User: The target is an ArsR family transcriptional regulator from Clavibacter.

Target sequence: MPKRVDPPLPTEVGISVDALGSRVRVGLIRHLLSHGPKTRPELAREMELSSSMVAKNLDMLEELGVVTLDPPRSEPDRKPRRYVVQRKRVDGMLKALSMALTGAL

Starting minibinder: SPGGFETAAEARAFVESLPPDLRRKLRRLVLRLSPEGREFVREAIREQAREGELSAEQASAQLDAVDRLEAAQ

Modelled complex:
Amino acid sequence: MPKRVDPPLPTEVGISVDALGSRVRVGLIRHLLSHGPKTRPELAREMELSSSMVAKNLDMLEELGVVTLDPPRSEPDRKPRRYVVQRKRVDGMLKALSMALTGAL
Amino acid sequence: SPGGFETAAEARAFVESLPPDLRRKLRRLVLRLSPEGREFVREAIREQAREGELSAEQASAQLDAVDRLEAAQ
């Protein structure tokens, strides 16, 4: 059984602040956690943000693995795709930040 | 392996053992949190205390650290 290796702490903290360094990205994460999966048009309307601002920030969150699409991009485009927060990724990000804060005291 | 930790105390010992330049890098990184990001982190600290991953004293110290980082903006 292969041994799990966690990424170095500065790398995980860097990913975490990339995700949480923007009012818009934090807002998107909170909205999705509170209201469940949403499409880009729903997020733009419900948060009163431009389509381009929502798209840009969701692309960044998807690249960081914080959100994913359901259905995945690999599946045929038969249903509206909804963004889903990846709770394990968010939990890992927050653990890395907690550890960094512990050492910064 | 420096990538895995079982407790907050182990994480603290690891961070405290880092060379000063890496510790400064960690400080610079956490300063990039937005105000909303800092509040999201505060919620996480409180949850870790509720779950027993942090003592109440440790959580209070970390919340104070977030406040000090915010004041440095």

All structures and effects on binding here are computed predictions, not measurements.

True or false: the binder mutation Q48->K weakens predicted binding.

Advisor: False, predicted binding becomes much stronger. Q48, in binder helix 3, only grazes target L94 and S98, whereas K48 forms a salt bridge with target D91. That charge pairing probably explains the gain. This variant becomes the baseline.

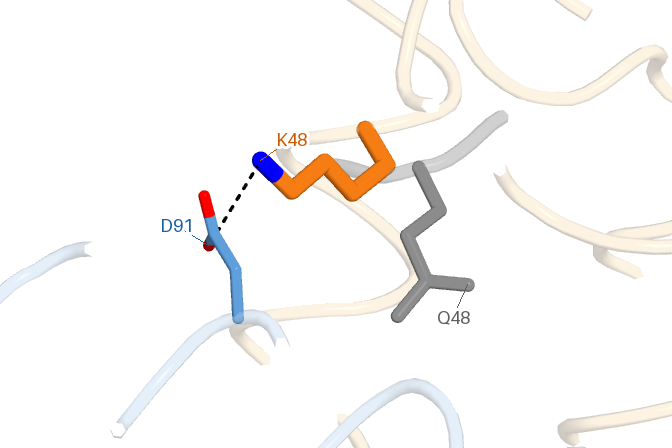
Q48->K beside target D91, with the old side chain gray, the new one orange and target residues blue. Only one of the repeated predictions is pictured each time, with dashes for its possible hydrogen bonds; the text goes by what most predictions agree on, which may be fewer bonds.

User: Is the variant with E36->R and E70->R worse at binding than the baseline?

Advisor: Yes, it is predicted to be far worse, so the baseline stays. Binder E36, in helix 3, lies against target R23 and V26, while E70, in helix 4, has no lasting contact. The variant has no reliable placement. Repulsion between R36 and target R23 is plausible, but neither mutation is tested alone.

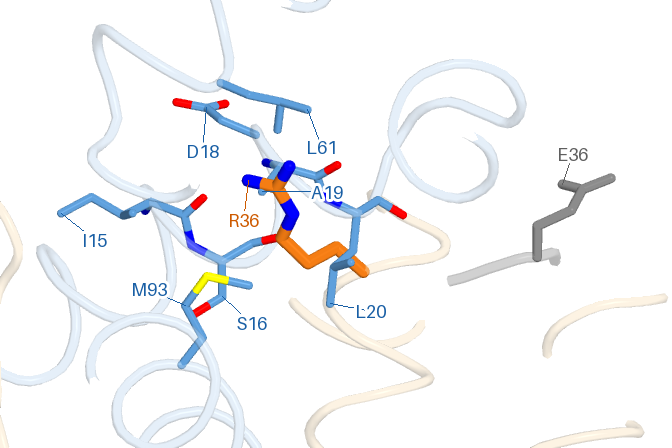
E36->R overlaid on the baseline pose, with target residues including D18, A19 and L20.

User: How would G4->P, F5->L, L22->F and K48->L change the interaction?

Advisor: They are expected to weaken it greatly and are dropped. In the baseline, binder loop residues G4 and F5 sit by target K95, and L22 in helix 2 brushes target P10. The variant's binding mode is uncertain. Leucine cannot keep the salt bridge to target D91, though any of the four could contribute.

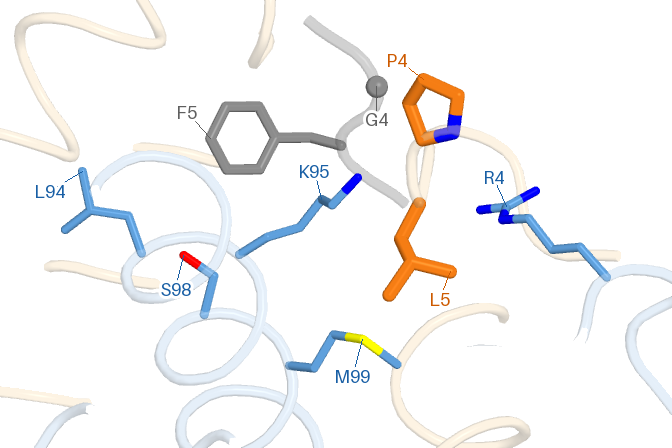
F5->L and G4->P overlaid on the baseline pose, near target K95, S98 and M99.

User: True or false: E6->R, V30->I, L33->E and K48->R make a weaker binder.

Advisor: True, much weaker in the prediction, and the baseline holds. There, binder loop residue E6 meets target M99, V30 in helix 2 meets target L101, and loop residue L33 covers target V17, L20 and L97. No dependable pose emerges for the variant. R48 keeps the positive charge, so I suspect E33, a charge facing a hydrophobic patch, without being able to isolate it.

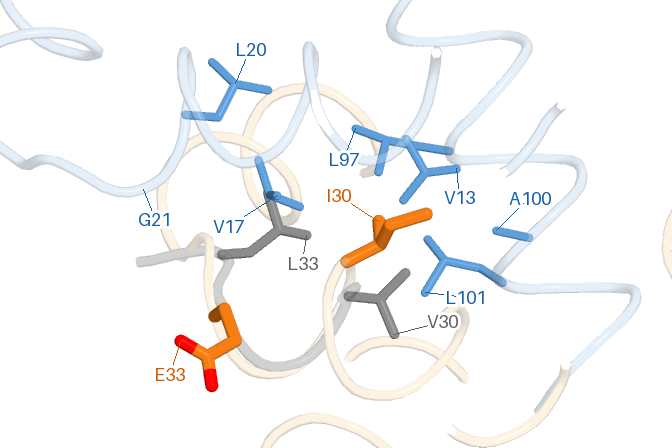
V30->I and L33->E overlaid on the baseline pose, near target V17, L20, L97 and L101.

User: Is the variant with R12->F, V30->E, L33->K and Q62->M worse than the baseline?

Advisor: Yes, its computed binding is far worse, and it is discarded. Binder R12, in helix 1, skims target T102 and G103, while Q62, in helix 4, hydrogen-bonds to target S98. The new contacts are uncertain, but charging two hydrophobic positions and removing the glutamine amide could all hurt.

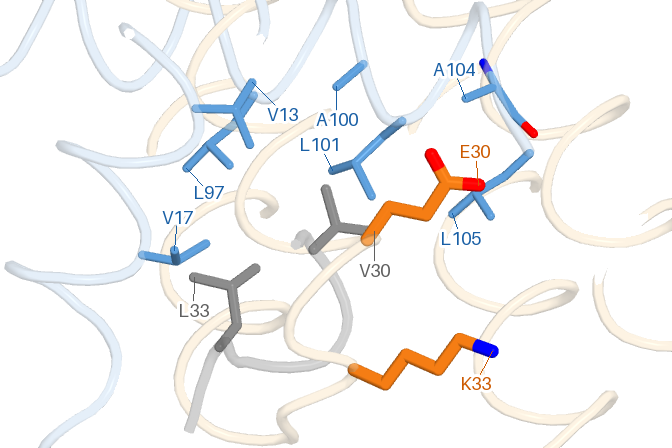
V30->E and L33->K overlaid on the baseline pose, near target V17, L97 and L101.

User: How would R68->I and L69->V affect binding?

Advisor: They are predicted to weaken it sharply, so neither is kept. In binder helix 4, R68 hydrogen-bonds to the backbone of target L105, and L69 rests on target L101 and L105. The variant cannot be placed confidently. Isoleucine's side chain cannot make that bond, and valine may be too short.

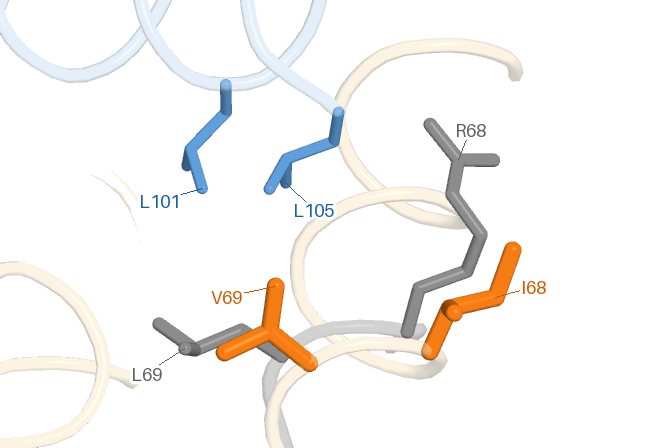
L69->V and R68->I with target L101 and L105.

User: True or false: V30->S alone weakens binding.

Advisor: True, modelled binding falls steeply, so V30 stays. It touches target L101, whereas the serine variant finds no convincing pose. This suggests the position needs a nonpolar side chain.

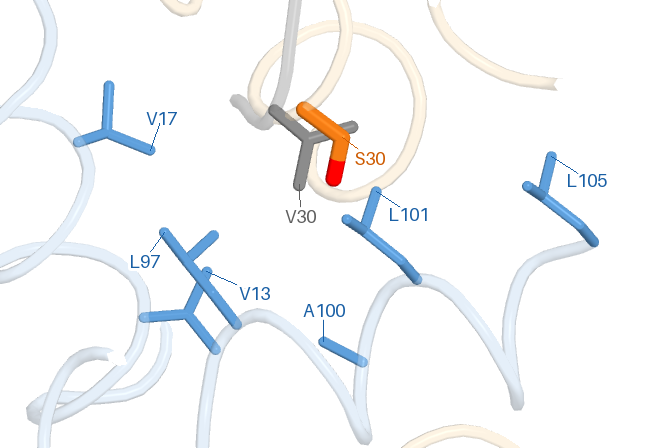
V30->S among target residues including L97, A100 and L101.

User: Is the F40->M variant a worse binder than the baseline?

Advisor: Yes, far worse by prediction, and it is dropped. F40, in binder helix 3, nestles among target L20, V26, I29, R30, L33, V90 and L94. With methionine the docking becomes uncertain, perhaps because a flexible chain fills this largely hydrophobic pocket less well than a rigid ring.

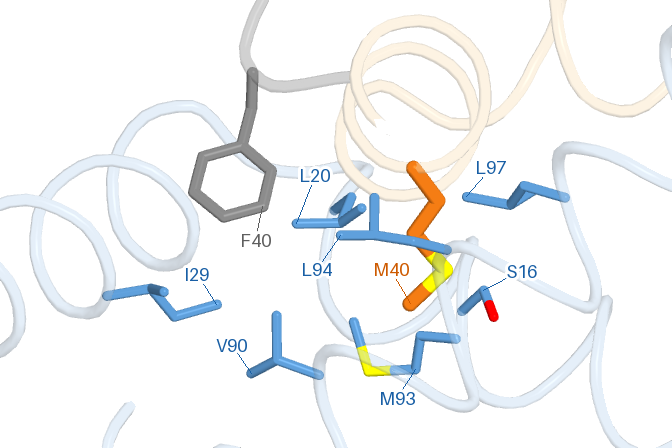
F40->M overlaid on the baseline pose, near target L20, I29, V90 and L94.

User: How would F14->Y and K48->W change the interaction?

Advisor: They are predicted to strengthen it, making this the new baseline. In binder helix 1, F14 touches target L9 and M99, while Y14 keeps only M99. W48 replaces the salt bridge to target D91 with a hydrogen bond and lies against target L94, K95 and S98. Binder E53 also pairs with target K95, though binder L33 loses some packing. Tryptophan's broad ring plausibly helps, but the mutations arrive together.

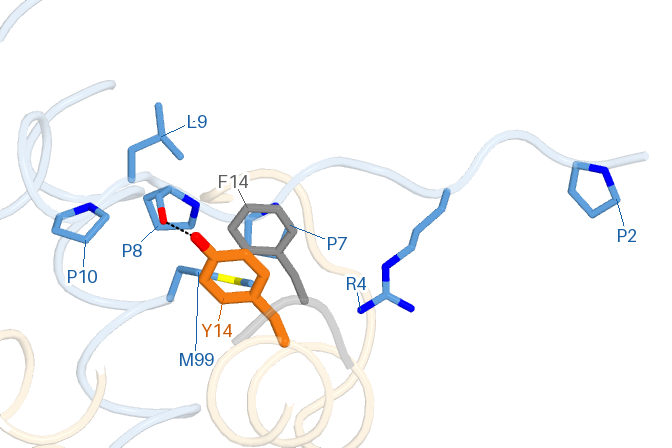
F14->Y with target residues including L9 and M99.

User: True or false: R68->M makes a weaker binder.

Advisor: True, the predicted loss is large, so R68 remains. Methionine still touches target L105 but loses the hydrogen bond to its backbone, and contacts rearrange elsewhere. Arginine's polar tip may anchor this end of the target.

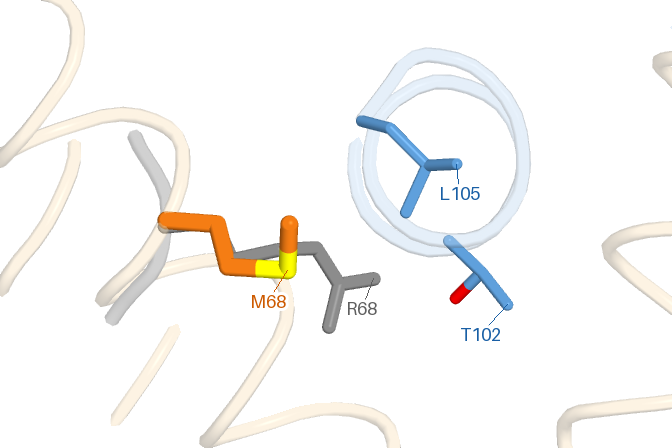
R68->M with target T102 and L105.

User: Does the W48->L variant bind worse than the baseline?

Advisor: Yes, it is expected to bind far worse, and W48 stays. Leucine makes no consistent contact, giving up the hydrogen bond to target D91 and the packing against target L94, K95 and S98. Hydrophobicity alone seems insufficient without reach and a hydrogen-bond donor.

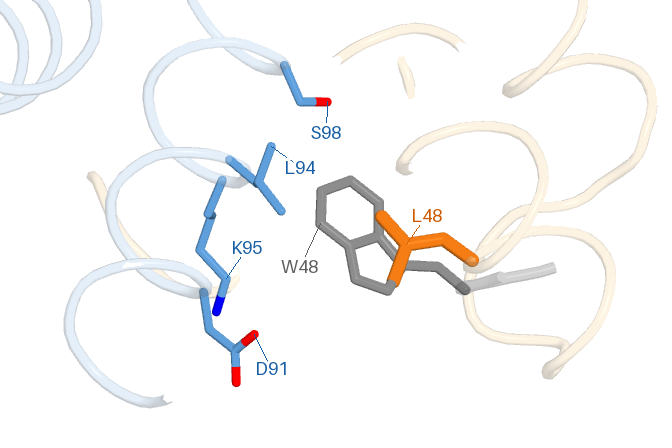
W48->L with target D91, L94, K95 and S98.

User: What would F40->Y do to the interaction?

Advisor: It would weaken it, according to the prediction, so F40 is retained. Tyrosine keeps target L20, R30, V90 and L94 but loses V26, I29 and L33. Its hydroxyl probably fits poorly in this greasy pocket.

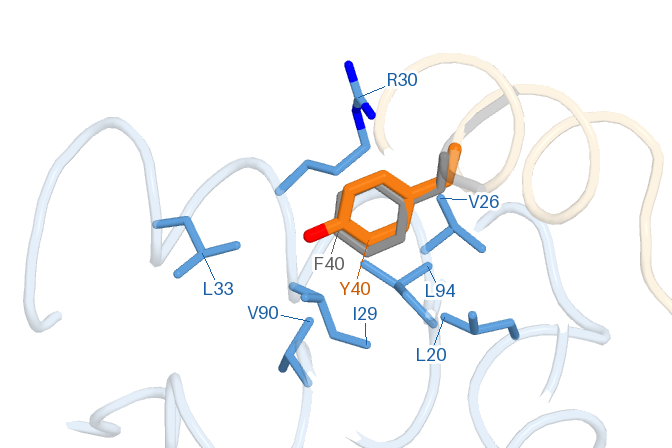
F40->Y with target L20, V26, I29, R30, L33, V90 and L94.

User: True or false: G3->Q with V30->Y weakens binding.

Advisor: True, computed binding is much weaker, and both are dropped. Binder loop position 3 makes only glancing contacts either way. Y30 loses valine's contact with target L101, and the binder shifts. The ring may be too bulky, although its effect is not isolated.

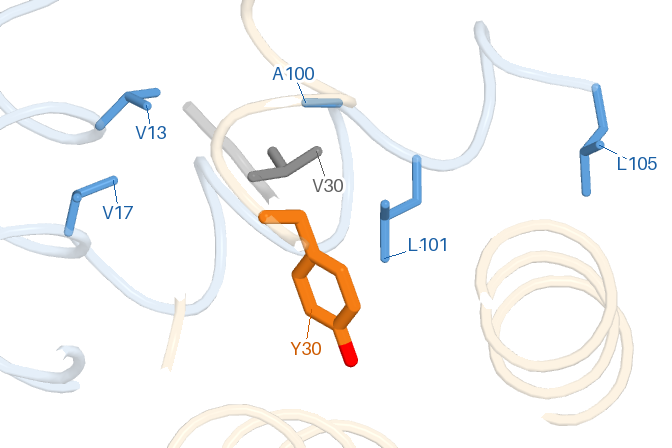
V30->Y with target residues including A100, L101 and L105.

User: Is the A65->V variant worse than the baseline?

Advisor: Yes, predicted binding is far worse, so A65 stays. This helix 4 alanine sits against target L101 and T102. Valine keeps only T102 and the pose moves, suggesting there is little room for a branched side chain.

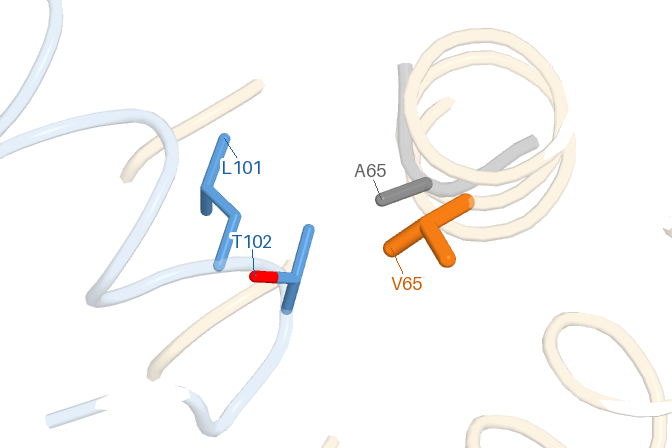
A65->V with target L101 and T102.

User: How would A8->S and I45->V alter binding?

Advisor: They are expected to weaken it greatly, leaving the baseline unchanged. Before and after, binder position 8 in helix 1 just brushes target T102, and position 45 in helix 3 brushes target S98. These contacts do not explain the drop, though losses elsewhere include binder W48's hydrogen bond to target D91.

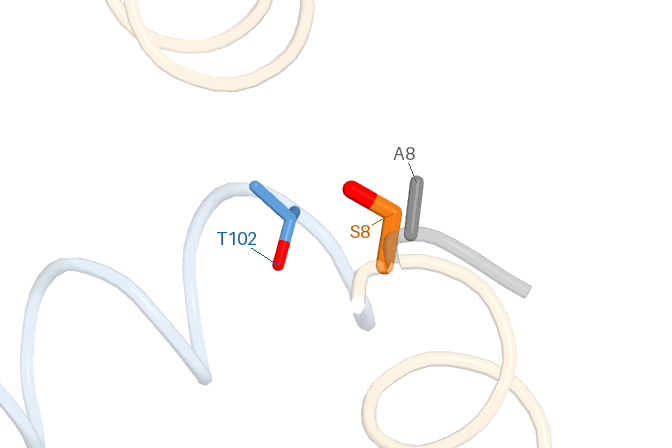
A8->S with target T102.

User: True or false: A11->S, Y14->F, E36->D and A44->G make a weaker binder.

Advisor: False, predicted binding is stronger, and all four enter the baseline. In binder helix 1, S11 adds target M99 to alanine's contact with T102, and F14 reaches target P2 and L9 as well as M99. In helix 3, D36 loses target V26 but gains a salt bridge with target R23, while G44 retains little of alanine's contact with target L94. The charge pair and wider nonpolar packing may help, but no single mutation can be credited.

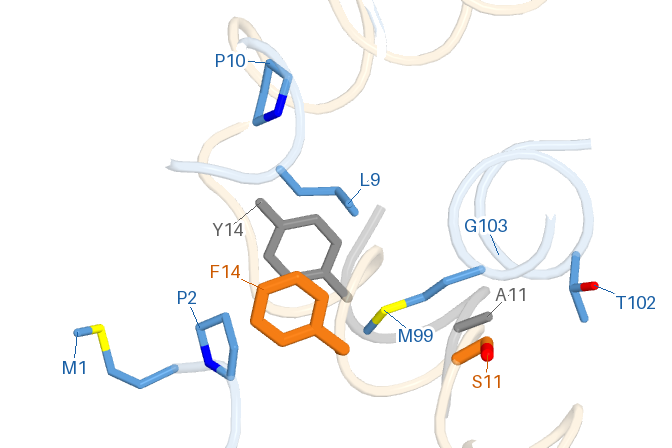
Y14->F and A11->S with target residues including P2, L9, M99 and T102.

User: Is the variant with S11->A, F14->W, L33->P and D36->E worse than the baseline?

Advisor: Yes, modelled binding is far worse, and it is set aside. The binder shifts: its A11 loses target M99 and T102, W14 trades target P2 and L9 for P7, P8, V13 and A100, and P33 loses target V17. Binder E36 keeps the bridge to target R23. Tryptophan's bulk or proline's backbone constraint could be responsible.

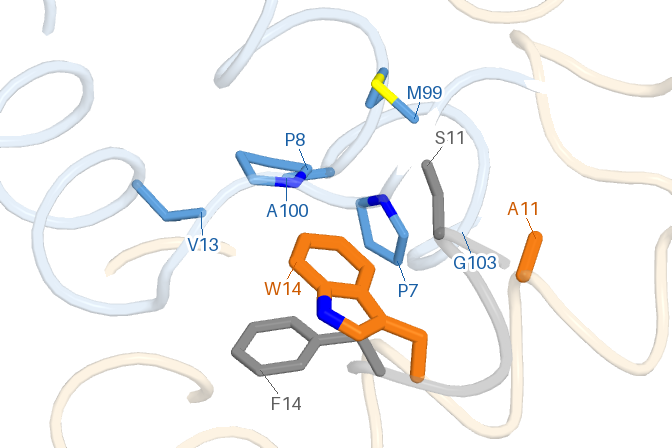
F14->W and S11->A with target P7, P8, V13, M99, A100 and G103.

User: Which design is best overall?

Advisor: The one carrying A11->S, E36->D, A44->G and Q48->W, which is predicted to bind far better than the start.

Its sequence: SPGGFETAAESRAFVESLPPDLRRKLRRLVLRLSPDGREFVREGIREWAREGELSAEQASAQLDAVDRLEAAQ

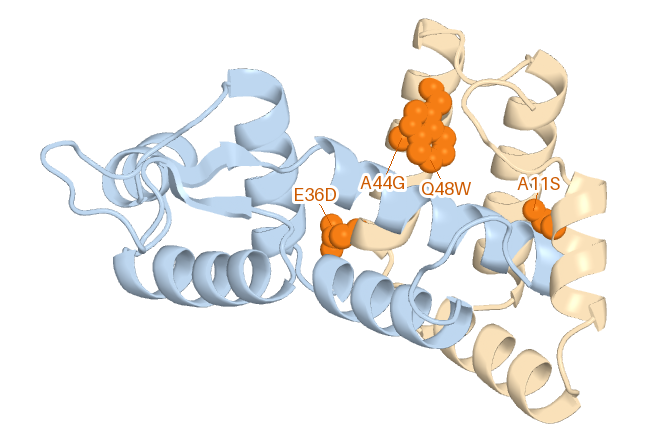
The final complex, with the target pale blue, the binder pale orange and side chains that differ from the start as orange spheres.

User: What does this target want from a binder?

Advisor: The predictions favor a closely fitted hydrophobic core: binder F40 in the pocket around target L20, I29 and V90, with compact V30 and small A65 against target L101. Binder F14, L26, L29, L33 and L69 extend that surface, though none is tested alone.

They also favor polar anchors. Binder position 48 does well with lysine or tryptophan reaching target D91, and position 68 with arginine bonding to the backbone of target L105. Binder R32, D36 and E43 complement target D18, R23 and R30, respectively.

The predictions disfavor serine at binder position 30, methionine or tyrosine at 40, leucine at 48, valine at 65 and methionine at 68. Charges at 30 or 33, a large ring at 30 and arginine at 36 also look unfavorable, though that evidence comes only from combined mutations.